Binder design against TsaB, swap by swap

The target is the tRNA threonylcarbamoyladenosine biosynthesis protein TsaB from Moraxella.

Target sequence: MSNLMAFDTVFEQCSIALLTDGAVIYEQTVAGGRGQTEIILSLVDEALSQTNIKLSNIDCLAFNRGPGAFSGIRINTAVVQALSVAHETLCVGVSSLAALADTAHKIHQFAESSCITAVMDARQNQVYAGNFMIKHGNIQPIVDASNAYGNEFLVDYGSAVPADVIVGDGVSLINTNANIKLKIQPTASDIARLAWGEYQQGYAVRAEHALPVYLRDNAWKTLAEQGK

Starting minibinder: MSVIEELREIMREEIEELIKMIENGEDEEDDEDFDKEIFKKLKKVVKKIKDSEFLKGLNEDEKEKIYEYIKDEFFRVFIEELKEYFERR

The two are predicted to dock like this:
Amino acid sequence: MSNLMAFDTVFEQCSIALLTDGAVIYEQTVAGGRGQTEIILSLVDEALSQTNIKLSNIDCLAFNRGPGAFSGIRINTAVVQALSVAHETLCVGVSSLAALADTAHKIHQFAESSCITAVMDARQNQVYAGNFMIKHGNIQPIVDASNAYGNEFLVDYGSAVPADVIVGDGVSLINTNANIKLKIQPTASDIARLAWGEYQQGYAVRAEHALPVYLRDNAWKTLAEQGK
Amino acid sequence: MSVIEELREIMREEIEELIKMIENGEDEEDDEDFDKEIFKKLKKVVKKIKDSEFLKGLNEDEKEKIYEYIKDEFFRVFIEELKEYFERR
Repeated sequence: MSNLMAFDTVFEQCSIALLTDGAVIYEQTVAGGRGQTEIILSLVDEALSQTNIKLSNIDCLAFNRGPGAFSGIRINTAVVQALSVAHETLCVGVSSLAALADTAHKIHQFAESSCITAVMDARQNQVYAGNFMIKHGNIQPIVDASNAYGNEFLVDYGSAVPADVIVGDGVSLINTNANIKLKIQPTASDIARLAWGEYQQGYAVRAEHALPVYLRDNAWKTLAEQGK
Repeated sequence: MSVIEELREIMREEIEELIKMIENGEDEEDDEDFDKEIFKKLKKVVKKIKDSEFLKGLNEDEKEKIYEYIKDEFFRVFIEELKEYFERR
């Protein structure tokens, strides 16, 4: 029996899911970006109480590794780090952009070879973007070999983003010919399902290697470089 | 003070120092190095607790029960301290 616990604090929520052998057995989501740290303890307690599973019996911890709002990324990363350090639990970081694309596909069942671009407002006149294609019924990253982050990148507001589907809160911030434009909110259950696939393939890592992806290097240094 | 209460106080003191390190590191040039340093500190805190003098007189059965309790308490104390950090923002 393999237990996976997943968190999302990036999509303006505090969300937890517990999955056993590929099936979600518990989930709870509290909407809103305030009080996420106050809520997370009660969500963990309720999940463990309702399932009668101990924290020591969690085989994998999953989290939204970004990109997204730094505070949200830091909250669920810190939770996973603390649990992993205490229990030596393997971890999987799931992309916000992959979660958007996968959730959209599960809801709408796009045709084979459809191109999906997930987009999120990155502020500072930029949008986080990720390119995916439906292959064999699942999302697959469209990797650009010249891009250090594979299929994920930043574009300026108003940039041309050609795709069959655009999903995420950045839809109005880019220029696109897509016929399908979606705003959806993945939960920790969607994070859990993606992470379960990575875990089964042996891609879970020790917590020291389960790091966020910011796409924007030196975010804090940028303010200093501007002379502030 | 019971062994558990003394271990909780050690945890609280070390976690408070860690939160101060997080606050001071918000201006770090490399976010990946920042996250790695946080992890290393967390690991040192857990080791300090496990190596505590308060555990050295206990048999293996007693130690195991306390280790399971400490693992859960460490997470809870850490989240409580992190809550205060974010509430100041």

None of these binders has been made or tested, so every structure and outcome is a prediction.

Q: What happens with E32S in the binder's second helix and K36Y in its third?

A: The variant ranks higher than the start and becomes the running best. E32 has no steady contact, whereas S32 rests against target Y214. Y36 keeps the lysine's contact with target L211, and its broad ring also reaches E208. Either swap may account for the gain, which comes although binder D31 loses its salt bridge to target R74.

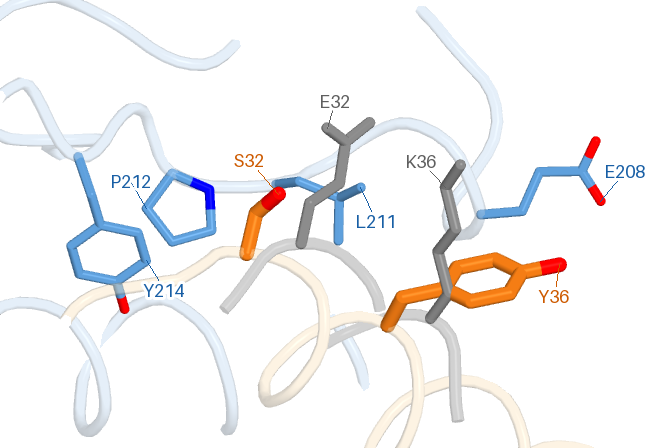
E32S and K36Y near target E208, L211 and Y214, with old side chains gray, new ones orange and target residues blue. These views use one predicted model apiece and draw its polar contacts as dashes; the text counts only contacts that most of the models share.

Q: How do D35V in helix 3 and F74H in helix 4 fare?

A: They rank far lower, and the model cannot place the binder reliably. In the running best, D35 hydrogen-bonds to target Y214 and F74 lies against target A82. Valine cannot make that side-chain bond, and histidine is more polar than phenylalanine, so both are suspects.

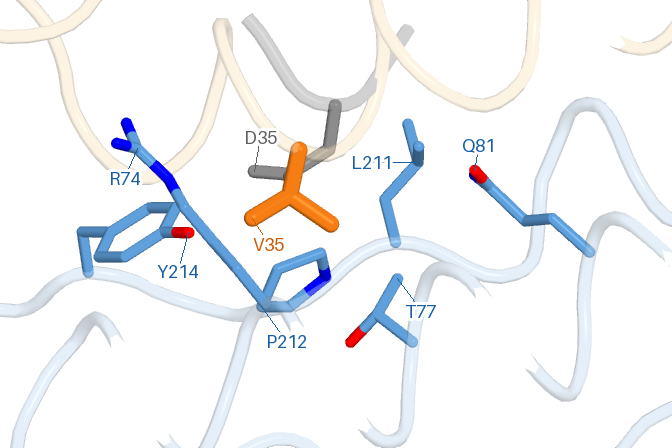
D35V laid onto the earlier pose, near target Q81, P212 and Y214.

Q: What about D30S and D31N in helix 2, with V46I in helix 3?

A: This variant ranks far better, and all three swaps carry forward. D31 only grazes the target, but neutral N31 hydrogen-bonds to target R74 and contacts F70 and Y214. S30 gives up the aspartate's contact with target Y214 and just brushes A219 and W220. The larger I46 extends from target V85 to A86. Better polar pairing and fuller nonpolar packing may both contribute.

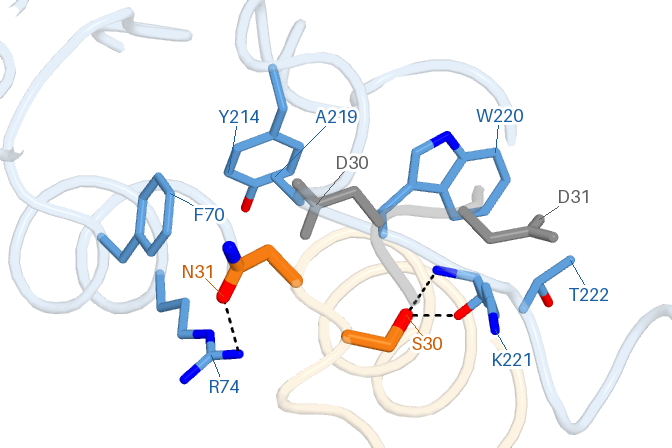
D31N and D30S near target F70, R74, Y214 and W220, with the old binder laid onto the new pose.

Q: What comes of pairing M21L in helix 1 with D35V?

A: By the model, this binder is far less likely to bind, and its pose is uncertain. M21 has no steady target contact, so suspicion falls on D35V, which again removes the group that bonds to target Y214.

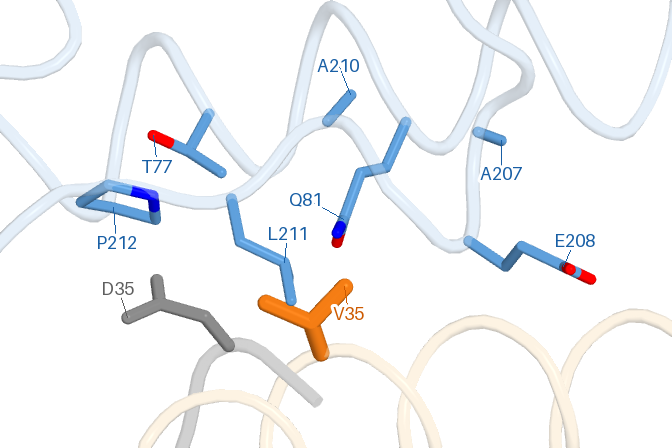
D35V laid onto the earlier pose, near target Q81, L211 and P212.

Q: How does the binder respond to L42N in helix 3 and I79K in helix 4?

A: It ranks far worse, with no dependable pose. L42 normally sits against target Q81, A82 and V85, and I79 against T37, L41, A78 and V79. Putting an amide and a charge on these largely nonpolar surfaces probably leaves polar groups without partners.

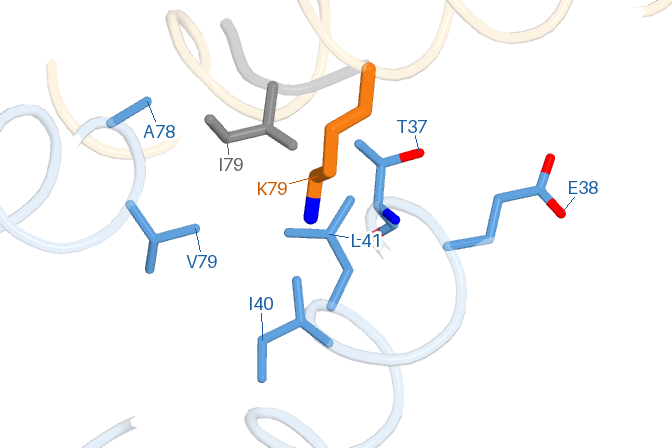
I79K laid onto the earlier pose, near target T37, L41, A78 and V79.

Q: What do E9I in helix 1 and F39L in helix 3 do?

A: The variant ranks lower. Binder position 9 makes no steady contact either way. F39 spans target V85, A207 and E208, while the smaller L39 loses V85 and meets Q81 instead. The ring may fill this site better, and new salt bridges elsewhere do not rescue the design.

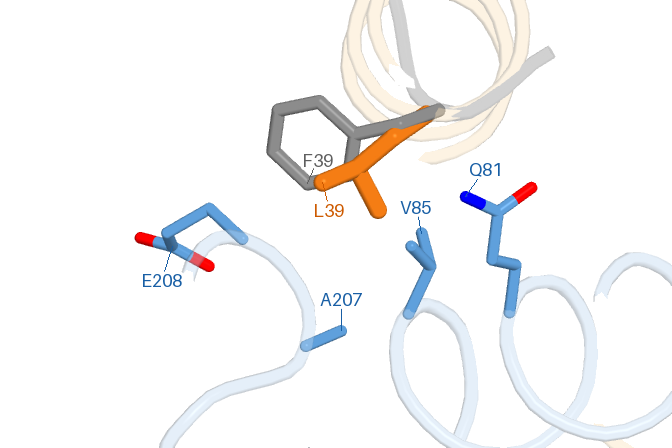
F39L beside target Q81, V85, A207 and E208.

Q: Where does E16R in helix 1, with I38N and K43F in helix 3, leave the design?

A: It ranks far lower, and no convincing pose emerges. In the running best, E16 has no steady contact, I38 skims target A78 and Q81, and K43 leans on target V85. These modest contacts hardly explain the drop, though a polar residue at 38 might disturb the binder's own packing.

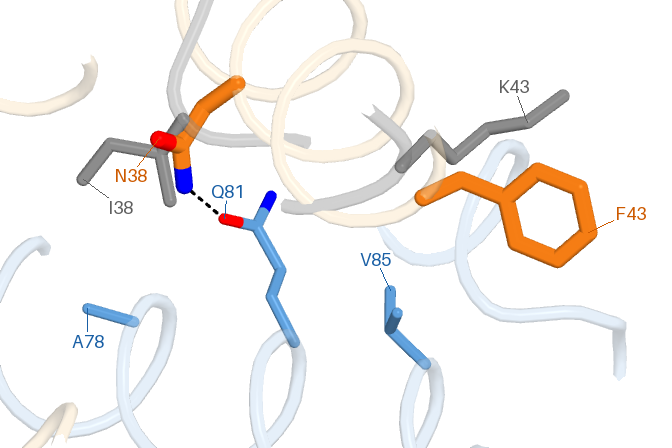
K43F and I38N with target A78, Q81 and V85.

Q: What is the effect of K83Y and E87L, both in helix 4?

A: The model makes this variant less likely to bind. Y83 touches target T37 and E38 but cannot keep the lysine's salt bridge to E38. L87 loses the glutamate's hydrogen bond to target T37 and finds no steady partner. This polar patch appears to prefer matching polar groups.

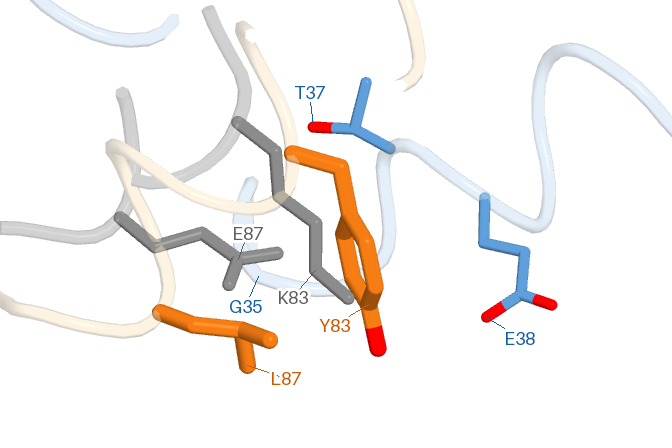
K83Y and E87L near target G35, T37 and E38.

Q: How do F39L, L42N and F74H fare together?

A: They rank far worse, leaving the binder without a reliable placement. The three original side chains cover the target helix from Q81 to A86. Shrinking one and making two more polar plausibly weakens that cover, though their shares cannot be separated.

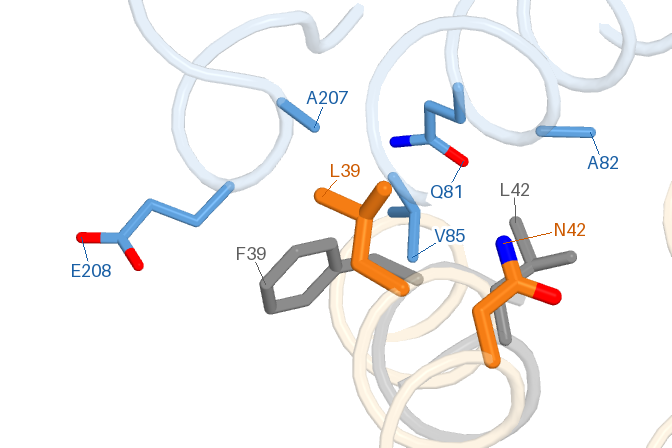
F39L and L42N laid onto the earlier pose, near target Q81, A82, V85 and A207.

Q: What happens with G25P in a binder loop and F75L in helix 4?

A: The variant ranks better, and both swaps join the running best. F75 contacts target L41, V44, L55, A82 and L83, whereas L75 keeps L41 and L83 and picks up V79. Leucine may fit this hydrophobic patch more comfortably. Position 25 makes no steady contact before or after, but proline could stiffen the loop, so neither swap gets sole credit.

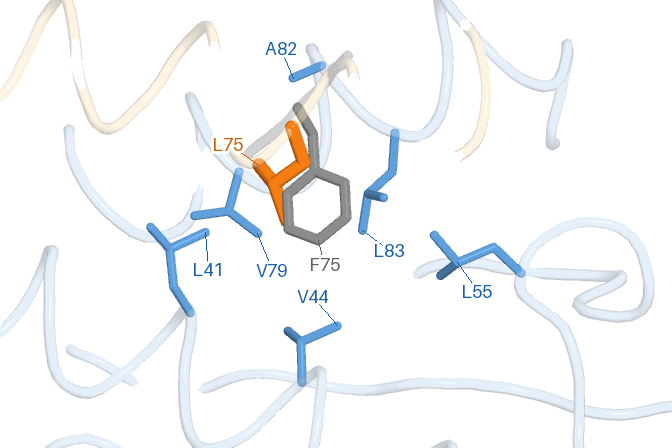
F75L among target L41, V44, L55, V79, A82 and L83.

Q: What if F39L comes with D72E in helix 4?

A: This pair ranks far lower, and the pose becomes uncertain. The ring that rests on target V85, A207 and E208 is gone. D72 only brushes target L55 and H87, and glutamate keeps its charge, so the contacts do not explain why the drop exceeds that with E9I and F39L.

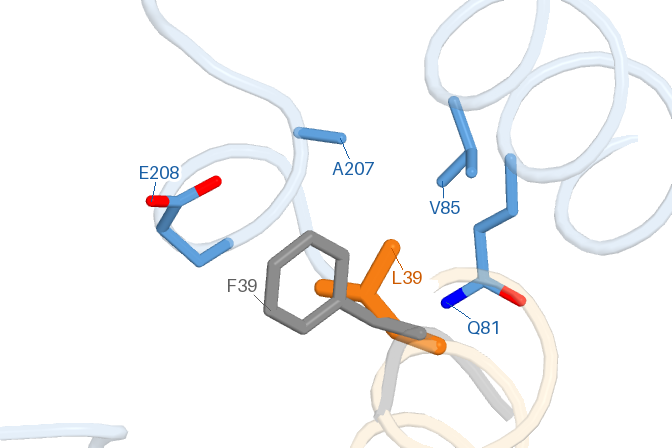
F39L with target Q81, V85, A207 and E208.

Q: How do Y36Q in helix 3 and L82V in helix 4 compare with the running best?

A: They rank far worse. Y36 by now only grazes target E208 and L211, and Q36 grazes just L211. L82 has no steady contact, yet V82 meets target E38 and L41 as the binder shifts. Binder L42, F74 and L75 lose contacts with target V85, A82 and V79, respectively, which may outweigh the new ones.

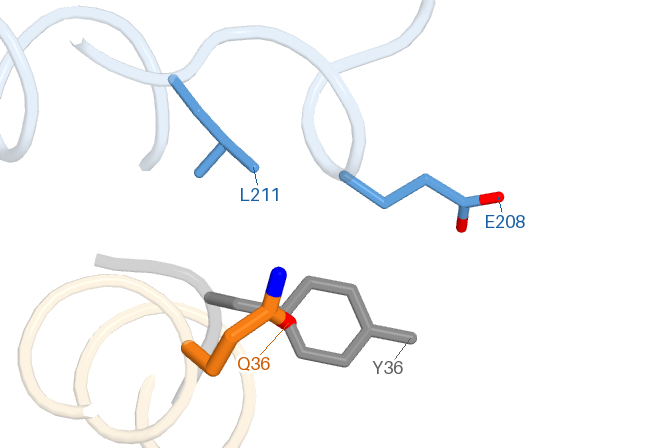
Y36Q beside target E208 and L211.

Q: What results from I38N, L42N and F74H?

A: The binder is far less likely to bind, by the model, and has no trustworthy pose. I38 is marginal to the interface, but L42 and F74 both lie on target A82. An alanine side chain offers their polar replacements no hydrogen bond, a likely source of trouble.

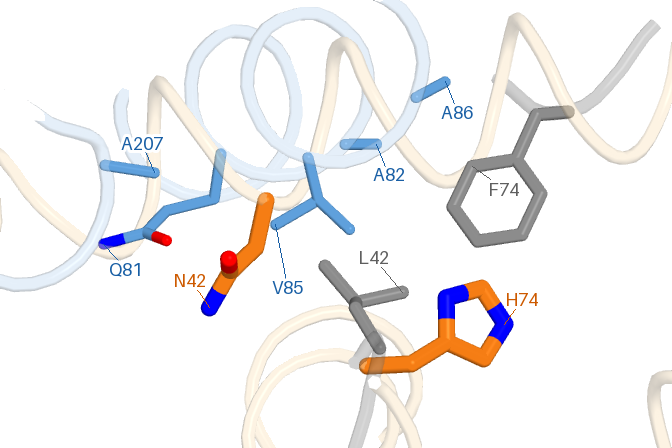
L42N and F74H laid onto the earlier pose, near target A82, V85 and A86.

Q: What about E23L in helix 1 with F86S in helix 4?

A: The variant ranks far lower, and its position on the target is unclear. E23 has no steady contact, whereas F86 lies against target R74 and A78. Serine is too small to replace that ring, making F86S the likelier cause.

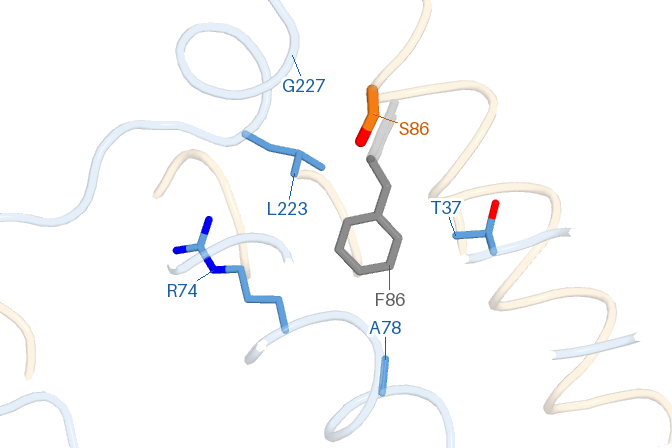
F86S laid onto the earlier pose, near target T37, R74 and A78.

Q: How does F86K fare alongside I38N and F39L?

A: The combination ranks far worse, with no reliable pose. Lysine would replace the ring beside target R74 with a like charge. The variant also gives up the F39 ring on target V85 and the light touch of I38 on target Q81, so the blame is unresolved.

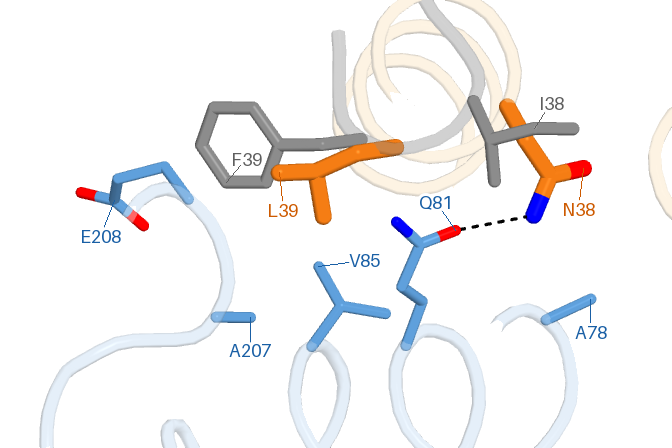
F39L and I38N with target A78, Q81, V85 and A207.

Q: What do K43F and D72E do as a pair?

A: They rank far lower. F43 only skims target V85, where the lysine packs, and E72 loses the aspartate's faint contacts with target L55 and H87. Such small changes do not account for so large a drop.

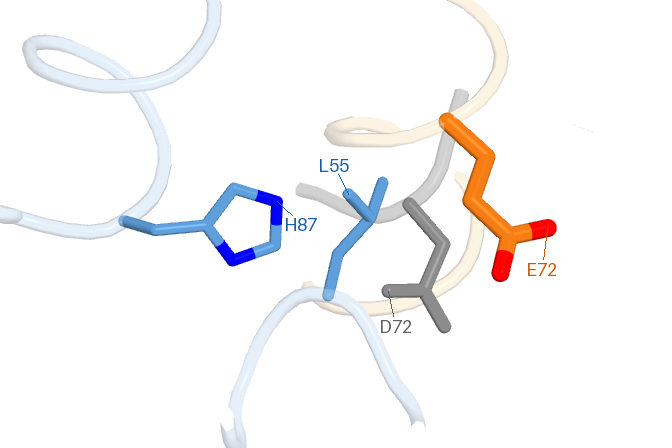
D72E near target L55 and H87.

Q: What happens when L42N is combined with L82V?

A: This variant ranks far worse. N42 stays on target A82 and V85 but loses Q81, while V82 gains target T37, E38 and L41. As in the other L82V variant, the binder shifts. Its F39 and K43 leave target V85, and its L75 leaves target L41, suggesting that the new contacts come at the expense of better ones.

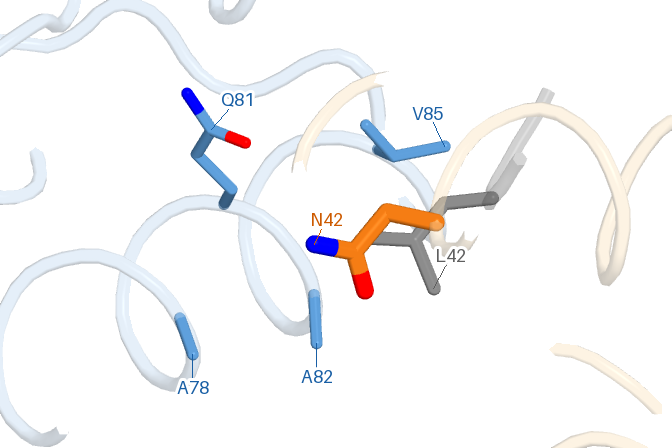
L42N near target A78, Q81, A82 and V85.

The overall best design carries G25P, D30S, D31N, E32S, K36Y, V46I and F75L. It ranks far higher than the start, and its predicted interface is confident.

Final sequence: MSVIEELREIMREEIEELIKMIENPEDEESNSDFDYEIFKKLKKVIKKIKDSEFLKGLNEDEKEKIYEYIKDEFLRVFIEELKEYFERR

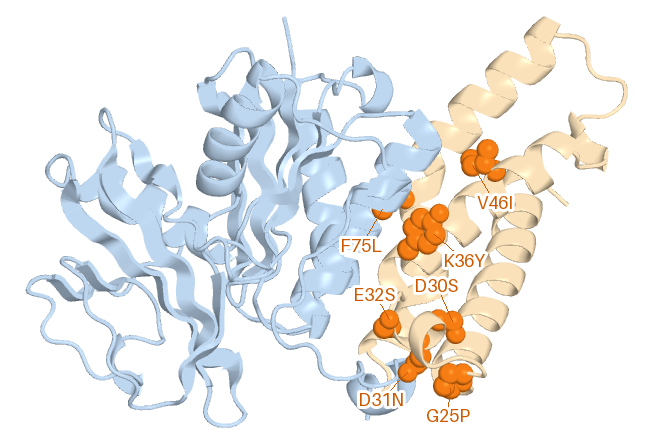
The final complex, with the target pale blue, the binder pale orange and side chains that differ from the start as orange spheres.

The predictions favor a hydrophobic center built from binder helices 3 and 4. Binder F39, L42, F74 and F78 cover the target helix from A78 to A86, L75 and I79 meet target L41 and V79, and F86 rests on target R74 and A78. Rings are favored at 39, 74 and 86, and aliphatic side chains at 42 and 79, while leucine serves well at 75.

Around that center, the model favors matched polar groups: binder D35 with target Y214, K83 with target E38, and E87 with target T37. Binder R76 also pairs with target D45, though it is never varied. Serines at binder positions 30 and 32, N31, Y36, I46 and P25 all arrive in higher-ranking variants.

The predictions argue against polar or charged swaps in the center, smaller residues at 39 or 86, and nonpolar replacements for the polar partners. L82V, I38N, K43F and D72E also appear only in variants that rank far lower. Because every swap comes with others, these preferences remain inferences.